The antibody Fv described here covered a largely helical patch on an archaeal AMMECR1 domain-containing protein, along with adjoining strand and loop residues. The surface mixed aromatic and aliphatic side chains with charges of both signs. Nothing was tested at the bench, and all structures and effects on binding were model predictions.

Target sequence: MSDTKEYPSQIKVGRDGLIVKHGFNSGLLLPQVPVEYRWTEEEFLGYTCEKAGLPKDCWRDKETQVQKFEGIVFKEETPKGKVVRE

Starting Fv: VH: QVQLQQSGPRLVRPSQTLSLTCAISGDSVSKLLLAWSWIRQSPSRGLEWLGRTHSGSRWANDYAVSVKSRITVNPDTSRNQFTLQLNSVTPEDTALYYCARSSLDSDEEYNAFSYWGQGTLVTVSS VL: QSALTQPASVSGSPGQSITISCTGTSSIPDEYFVPSWYQQHPDKAPKVLLYEVSKRASGVSSRFSGSKSGNTASLTISGLQAEDQADYHCSSKLPSYTFVFGGGTKLTVL

Computed backbone of the complex, before any changes:
Amino acid sequence: MSDTKEYPSQIKVGRDGLIVKHGFNSGLLLPQVPVEYRWTEEEFLGYTCEKAGLPKDCWRDKETQVQKFEGIVFKEETPKGKVVRE
Amino acid sequence: QVQLQQSGPRLVRPSQTLSLTCAISGDSVSKLLLAWSWIRQSPSRGLEWLGRTHSGSRWANDYAVSVKSRITVNPDTSRNQFTLQLNSVTPEDTALYYCARSSLDSDEEYNAFSYWGQGTLVTVSS
Amino acid sequence: QSALTQPASVSGSPGQSITISCTGTSSIPDEYFVPSWYQQHPDKAPKVLLYEVSKRASGVSSRFSGSKSGNTASLTISGLQAEDQADYHCSSKLPSYTFVFGGGTKLTVL
Repeated sequence: MSDTKEYPSQIKVGRDGLIVKHGFNSGLLLPQVPVEYRWTEEEFLGYTCEKAGLPKDCWRDKETQVQKFEGIVFKEETPKGKVVRE
Repeated sequence: QVQLQQSGPRLVRPSQTLSLTCAISGDSVSKLLLAWSWIRQSPSRGLEWLGRTHSGSRWANDYAVSVKSRITVNPDTSRNQFTLQLNSVTPEDTALYYCARSSLDSDEEYNAFSYWGQGTLVTVSS
Repeated sequence: QSALTQPASVSGSPGQSITISCTGTSSIPDEYFVPSWYQQHPDKAPKVLLYEVSKRASGVSSRFSGSKSGNTASLTISGLQAEDQADYHCSSKLPSYTFVFGGGTKLTVL
């Protein structure tokens, strides 16, 4: 049973993309999005919720499914990665 | 329908500031995952991307190196528009100026300039 | 100097296929080179044809196709038509989250 309060420390801007699902709502943001917007990990979670049509804090709800996947983000100093389902 | 309507002066004197406005209908300037760019075109340099702004909890800007010291792109959420300000212009800044919208949404035409304004020919001369 | 090099002009006859190249400089890593293509008729704004190398924008004919090998991308127009006579521009995002355009290619349909 994951503590949702730990989600920001479990994801990494520049490495991970996010998928948020709750009921019939879902949203996906690619790994490069938070880098280009210069978001923090918590902001990334919140905006992925918004992409799903949900409130920004939906990721704190235990009924919300949050999944991460890795991608390659091309910027000076960007890490290389691959898709990893959690 | 997304539409971009440009306005601003067509003649600017050297050393002054060039200011242009792009009014948006059918979208919001603050809509998540959209970016708002200025692009100019001249016979000598072709198409030249100048800069953009995009929404978030903080507005972010990216500028071409060639103009970075002189350019500002600002959103205006109350009027649903964005502006170009290019300081200290010279005759080399004479060009046809376009505003354009692009998207960071993988469900759309990713990083492509899919919507363009009508263009504003700006002449910089005495 | 543009970071993207295109031929200044190409020509073809109706019904033929033609290809327009766009070559990135060494300052654009090959895996980062993901160009878009634009068509521009006289006195009009550019119109997006392709993005992400080969994906067609909404409403664009399947006669337009794109490909990439290393740091060179290609736009191919099959079944050339008179209305294809226009300027064609490639563009790419740079690692700095800025954009560049190639110098443009004038296509003449003879």

Residues were numbered sequentially along each chain, not by an antibody scheme. In the starting model, heavy-chain CDR-H1 lay against target L29, Y37, W39, Y47 and K51, CDR-H2 met E36 to R38, E43 and Y47, and CDR-H3 reached L30, Q32, Y37 and K51. Light-chain residues touched target V35, E36 and F74. Each candidate was built on, and compared with, the best design so far, called the baseline.

The first candidate, light-chain E31R, was predicted to be neutral and was not kept. The CDR-L1 glutamate had only grazed target F74, and the arginine found no lasting partner. A position so peripheral was probably indifferent to the sign of its charge.

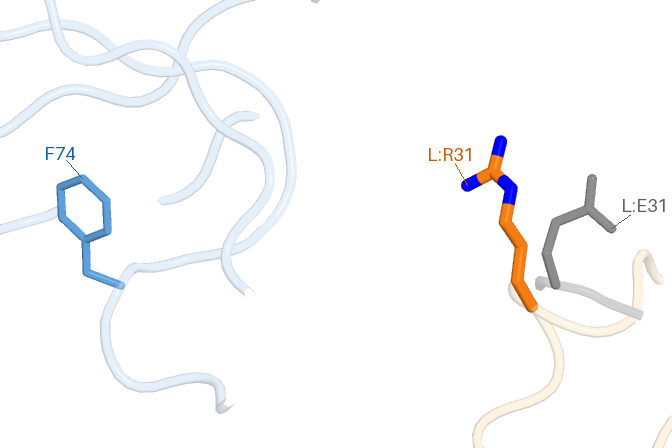
Light-chain E31R near target F74, with the old side chain in gray, the new one in orange and target residues in blue. Throughout, dashed lines are the polar contacts of just the one model drawn; some don't hold up in repeat predictions, and the text doesn't count them.

Heavy-chain H54M came out far ahead in the prediction and became the baseline. Like the histidine, the CDR-H2 methionine rested against target E36 and Y37. Elsewhere, heavy-chain S55 gained a backbone hydrogen bond to target Y37, and heavy-chain Y110 settled against target L30. A flexible, nonpolar side chain may have fitted beside the tyrosine better than a rigid, polar ring, letting the loop seat more closely.

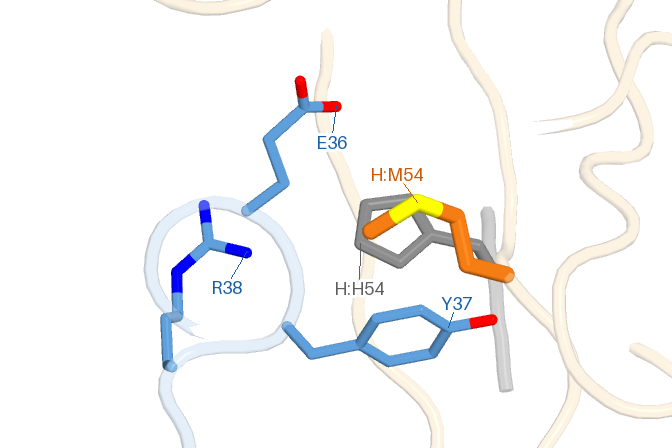
Heavy-chain H54M with target E36, Y37 and R38.

Heavy-chain L104A, in CDR-H3, made little predicted difference, and the baseline stood. The leucine had leaned on target E36, whereas the alanine touched V33 and Y37. Backbone hydrogen bonds appeared from heavy-chain L34 and N61 to target Y37 and R38, respectively, while heavy-chain L32, L33 and M54 each gave up some packing. These gains and losses may have cancelled.

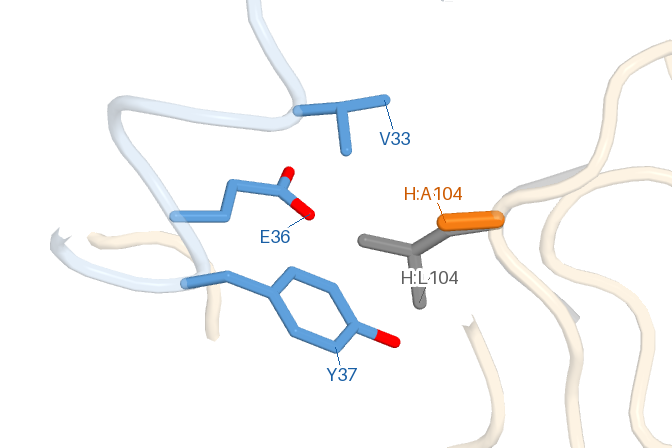
Heavy-chain L104A with target V33, E36 and Y37.

The double change heavy-chain R52S/Y110S was predicted to diminish binding and was dropped. In CDR-H2, R52 had formed a salt bridge with target E36; in CDR-H3, Y110 had covered target L30 and Q32 and hydrogen-bonded to the latter. Neither serine held a contact, presumably for lack of reach, and the cost could not be divided between them.

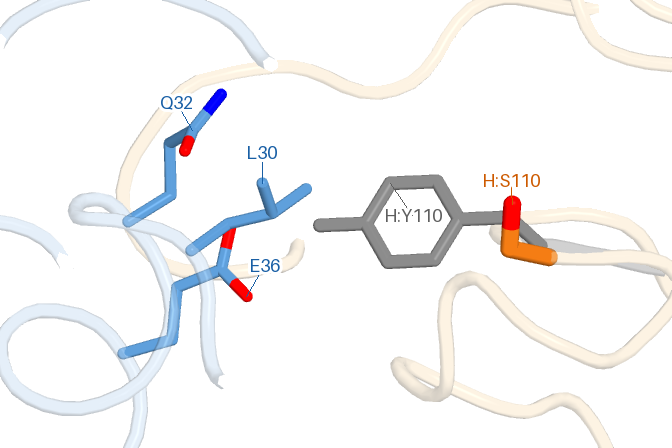
Heavy-chain Y110S with target L30, Q32 and E36.

Combining heavy-chain Y110H with light-chain K93Y was predicted to be deleterious, so neither was retained. The histidine only skimmed target L30 and Q32, without the tyrosine's hydrogen bond. In CDR-L3, the lysine's salt bridge to target E36 gave way to a hydrogen bond and packing from the new tyrosine. Reduced ring coverage, the lost charge pairing or both could have been responsible.

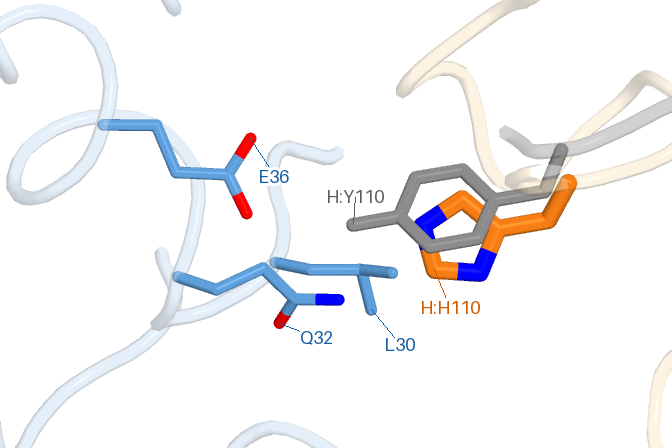
Heavy-chain Y110H beside target L30, Q32 and E36.

Heavy-chain N61R/L104D came out level with the baseline in the prediction and was set aside. Position 61 in CDR-H2 went from a glancing contact with target R38 to a backbone hydrogen bond. Where the leucine had touched target E36, the aspartate placed a like charge nearby, but it also met target Y37 through packing and a hydrogen bond. The new bonds plausibly offset the repulsion, although neighbouring contacts also shifted in both directions.

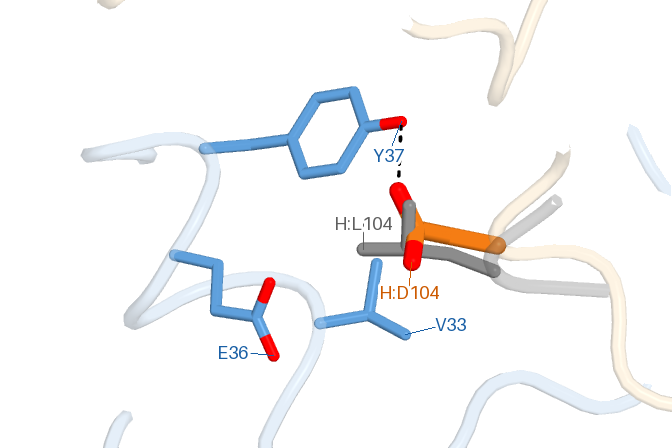
Heavy-chain L104D among target V33, E36 and Y37.

With heavy-chain L33D/S57D, the design fell far behind in the prediction and was discarded. L33 in CDR-H1 had nestled against target L29 and K51, with a backbone hydrogen bond to Y37, and S57 in CDR-H2 had hydrogen-bonded to target Y47. The candidate could not be placed reliably on the target, so its contacts were unknown. Burying a carboxylate at the leucine's site, or bringing one near target E43, could each have been costly.

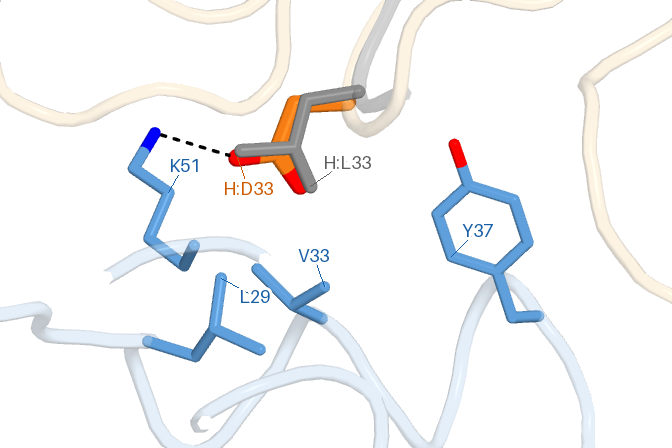
Heavy-chain L33D with target L29, V33, Y37 and K51.

Heavy-chain L104W/D107S, both in CDR-H3, was predicted to diminish binding sharply and was not adopted. The tryptophan kept the leucine's contact with target E36 and added Y37, while heavy-chain A60 lost its hold on that tyrosine. The serine gave up the aspartate's salt bridge to target K51 and engaged nothing in its place. The missing charge pair and crowding by the large ring were both possible causes.

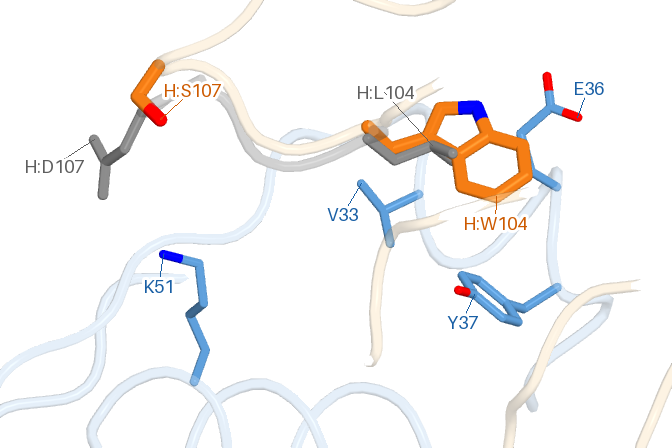
Heavy-chain L104W/D107S with target V33, E36, Y37 and K51.

For heavy-chain R52H the prediction was neutral, leaving the baseline in place. The salt bridge to target E36 vanished, and the histidine made no persistent contact. That bridge therefore seemed dispensable, perhaps because light-chain K93 also paired with the glutamate. This hinted that Y110S had mattered in heavy-chain R52S/Y110S, though serine and histidine need not behave alike at position 52.

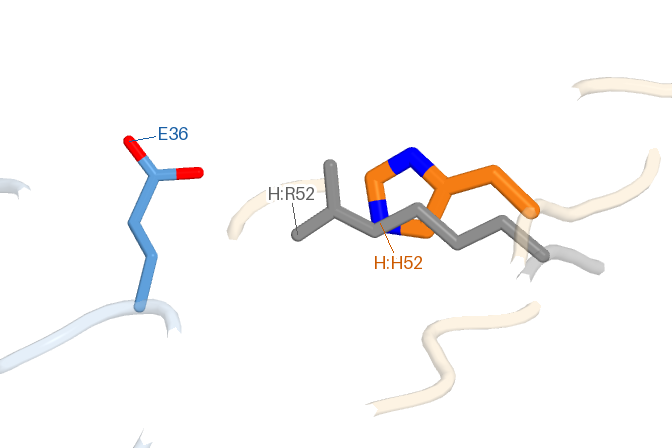
Heavy-chain R52H near target E36.

Heavy-chain M54L/L104I left predicted binding about where it was and was not carried forward. Leucine at 54 preserved the methionine's contacts with target E36 and Y37, and isoleucine at 104 spread from target E36 to V33 and Y37 as well. Both sites appeared to accept nonpolar side chains of similar size, and the extra contacts brought no evident advantage.

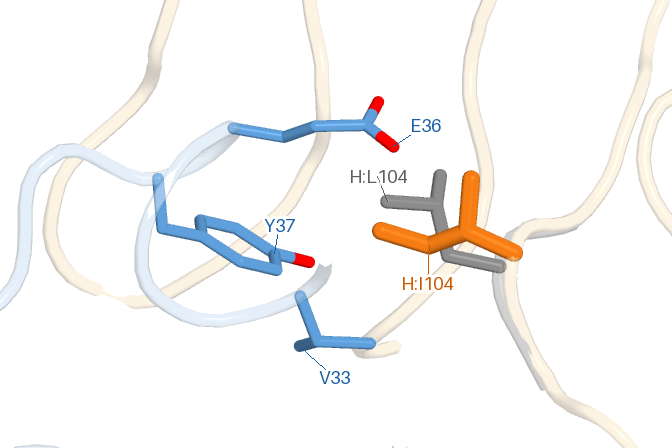
Heavy-chain L104I with target V33, E36 and Y37.

The pair heavy-chain S57N/D105R was predicted to be strongly deleterious and was rejected. The serine had hydrogen-bonded to target Y47, and the CDR-H3 aspartate had formed a salt bridge with target K51. No trustworthy arrangement of the new complex emerged. An arginine facing the lysine would be expected to turn attraction into repulsion, but the larger side chain at 57 may also have contributed.

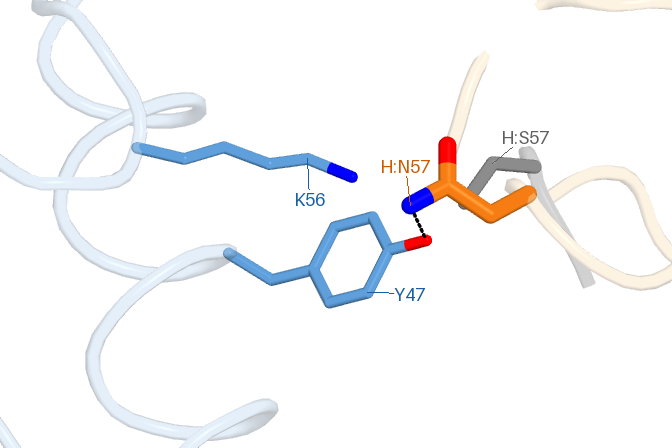
Heavy-chain S57N with target Y47 and K56.

Heavy-chain S57Y came out behind in the prediction, and the serine stayed. In place of the serine's hydrogen bond to target Y47, the tyrosine made a backbone hydrogen bond to that residue and lay against it and target E43. These contacts did not explain the decline, although a preference for a small side chain would fit every candidate altered at this position.

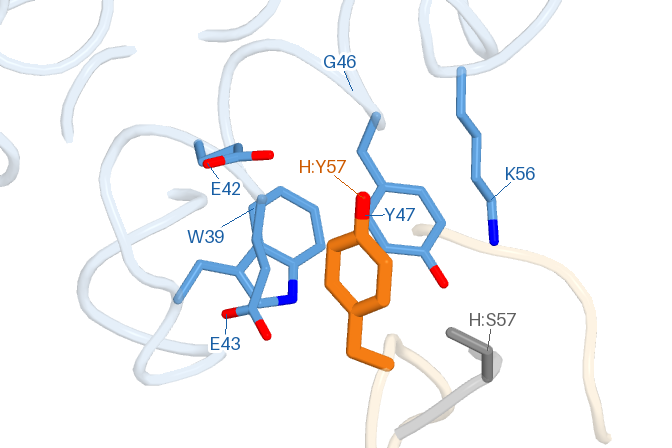
Heavy-chain S57Y among target residues including W39, E43 and Y47.

Heavy-chain A60V/N61D, in CDR-H2, was predicted to boost binding and became the baseline. The alanine had touched only target Y37, whereas the valine reached R38 too; the aspartate, like the asparagine, merely brushed R38. Light-chain Y97 also gained contact with that arginine, although heavy-chain R52 brought a like charge near it and heavy-chain Y110 let go of target Q32. Fuller packing around the arginine or a nearby negative charge could have supplied the gain.

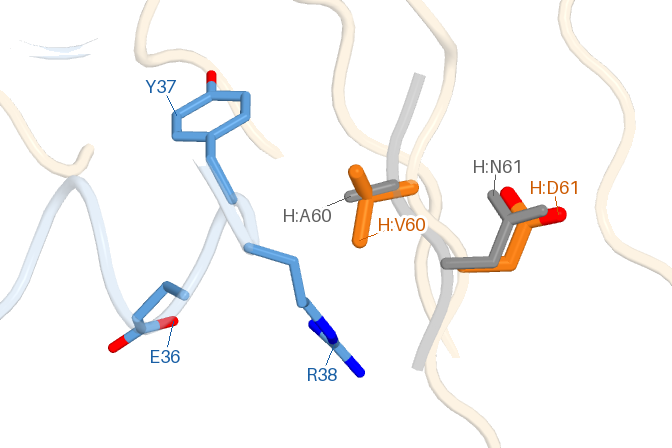
Heavy-chain A60V/N61D with target E36, Y37 and R38.

In CDR-H1, heavy-chain L32K was predicted to be deleterious and was not kept. The leucine had rested on both target W39 and Y47, but the lysine retained only Y47, and heavy-chain R58 lost its hydrogen bond to the backbone of target R38. The aromatic pair probably suited a branched hydrocarbon better than a charged side chain that needs to stay solvated.

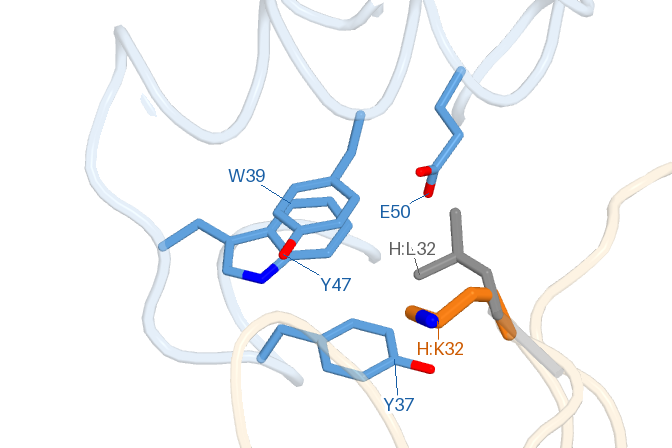
Heavy-chain L32K with target Y37, W39, Y47 and E50.

Heavy-chain S106T had no appreciable predicted effect, so the baseline was unchanged. Serine and threonine both sat against target L30 from CDR-H3. Heavy-chain Y110 recovered its hydrogen bond to target Q32, while heavy-chain L104 and light-chain Y97 lost contact with target E36 and R38, respectively. The added methyl group seemed to be tolerated without benefit.

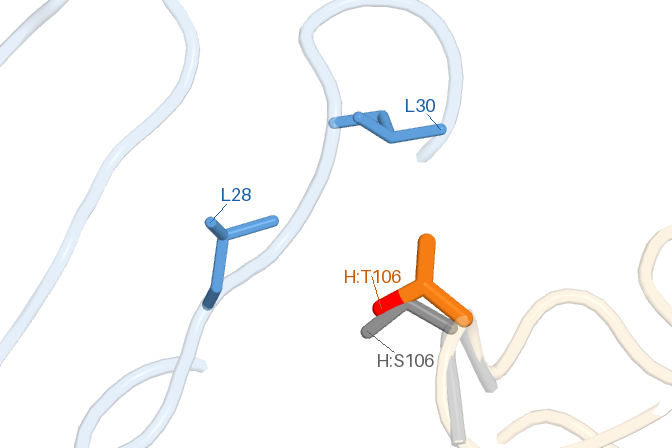
Heavy-chain S106T with target L28 and L30, the old binder superposed on the new pose.

Heavy-chain S55Y/D61N, which restored the original asparagine at 61, came out ahead in the prediction and was adopted as the baseline. The tyrosine kept the serine's backbone hydrogen bond to target Y37, and position 61 remained at the fringe of target R38. Heavy-chain G56 gained a backbone hydrogen bond to target W39, while heavy-chain R58 lost its bond to target R38 and light-chain K93 its packing against target E36. The altered residues' own contacts offered no explanation; a subtle reseating of CDR-H2 was one possibility.

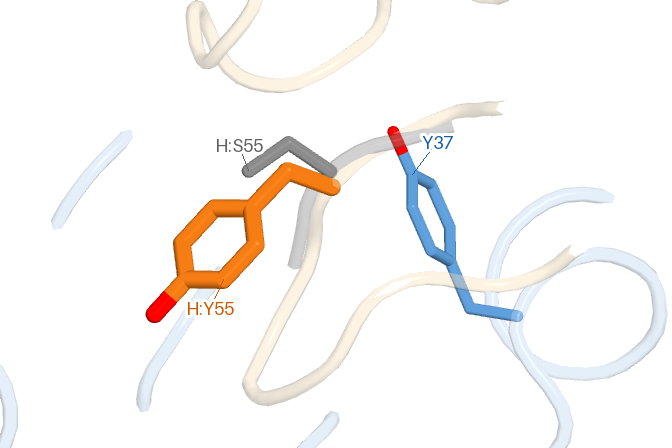
Heavy-chain S55Y with target Y37, the old binder superposed on the new pose.

Heavy-chain M54V was predicted to diminish binding, and methionine was retained. The valine still met target Y37 but no longer reached E36, which heavy-chain L104 also released. Being short and branched near the backbone, valine probably could not span the site as methionine and leucine had. Since histidine had touched both residues too, reach and nonpolar character each seemed to matter.

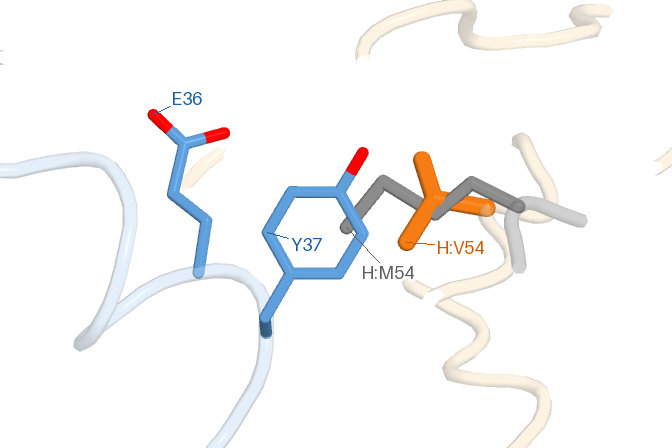
Heavy-chain M54V with target E36 and Y37.

Heavy-chain G56Y together with light-chain E31P came out far behind in the prediction and was discarded. The glycine's backbone hydrogen bond to target W39 was replaced by tyrosine packing against Y37, W39 and Y47 and a hydrogen bond to the Y47 backbone. The proline met target I72, where the glutamate had grazed F74. The Fv shifted, and heavy-chain L32 lost both target W39 and Y47. The new ring may have displaced that leucine, though an effect of proline on CDR-L1 could not be excluded.

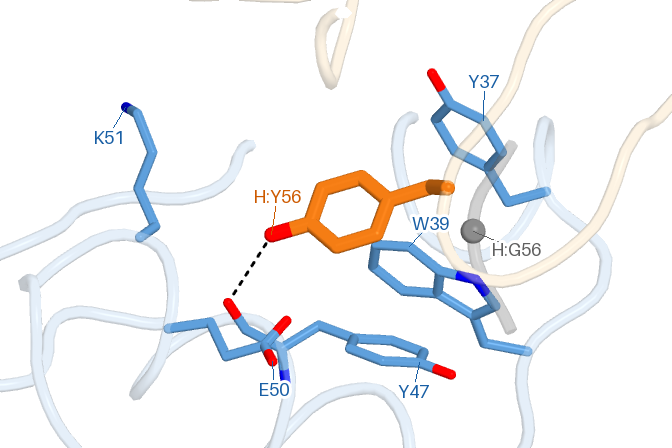
Heavy-chain G56Y with target Y37, W39, Y47, E50 and K51.

The best design overall carried heavy-chain H54M/S55Y/A60V, all in CDR-H2. It came out far ahead of the starting Fv in the prediction, and its interface was modelled with confidence.

Final Fv: VH: QVQLQQSGPRLVRPSQTLSLTCAISGDSVSKLLLAWSWIRQSPSRGLEWLGRTMYGSRWVNDYAVSVKSRITVNPDTSRNQFTLQLNSVTPEDTALYYCARSSLDSDEEYNAFSYWGQGTLVTVSS VL: QSALTQPASVSGSPGQSITISCTGTSSIPDEYFVPSWYQQHPDKAPKVLLYEVSKRASGVSSRFSGSKSGNTASLTISGLQAEDQADYHCSSKLPSYTFVFGGGTKLTVL

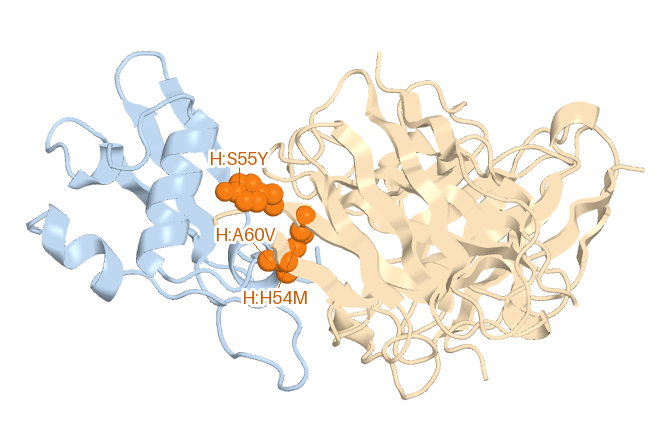
The final complex, with the target in pale blue, the binder in pale orange and side chains that differ from the start as orange spheres.

Taken together, the predictions favored a binder that fitted CDR-H2 closely along target E36 to W39. Heavy-chain position 54 called for a nonpolar side chain long enough to span target E36 and Y37, with methionine best supported. Heavy-chain V60 and Y55 belonged to improved candidates, though neither was tested alone. The favored designs also kept heavy-chain L32 on target W39 and Y47, heavy-chain L33 on target L29 and K51, and the ring of heavy-chain Y110 on target L30. Complementary charges surrounded this core: heavy-chain D105 and D107 faced target K51, heavy-chain D62 faced target R38, and light-chain K93 faced target E36.

Heavy-chain positions 52, 104 and 106 and light-chain position 31 tolerated some substitution without predicted gain. On the heavy-chain side, the predictions disfavored lysine at 32, histidine or valine at 54 and tyrosine at 57. Less directly, from paired changes, they argued against charge at 33, bulk at 56, a smaller residue at 110 and removal of the acids at 105 or 107.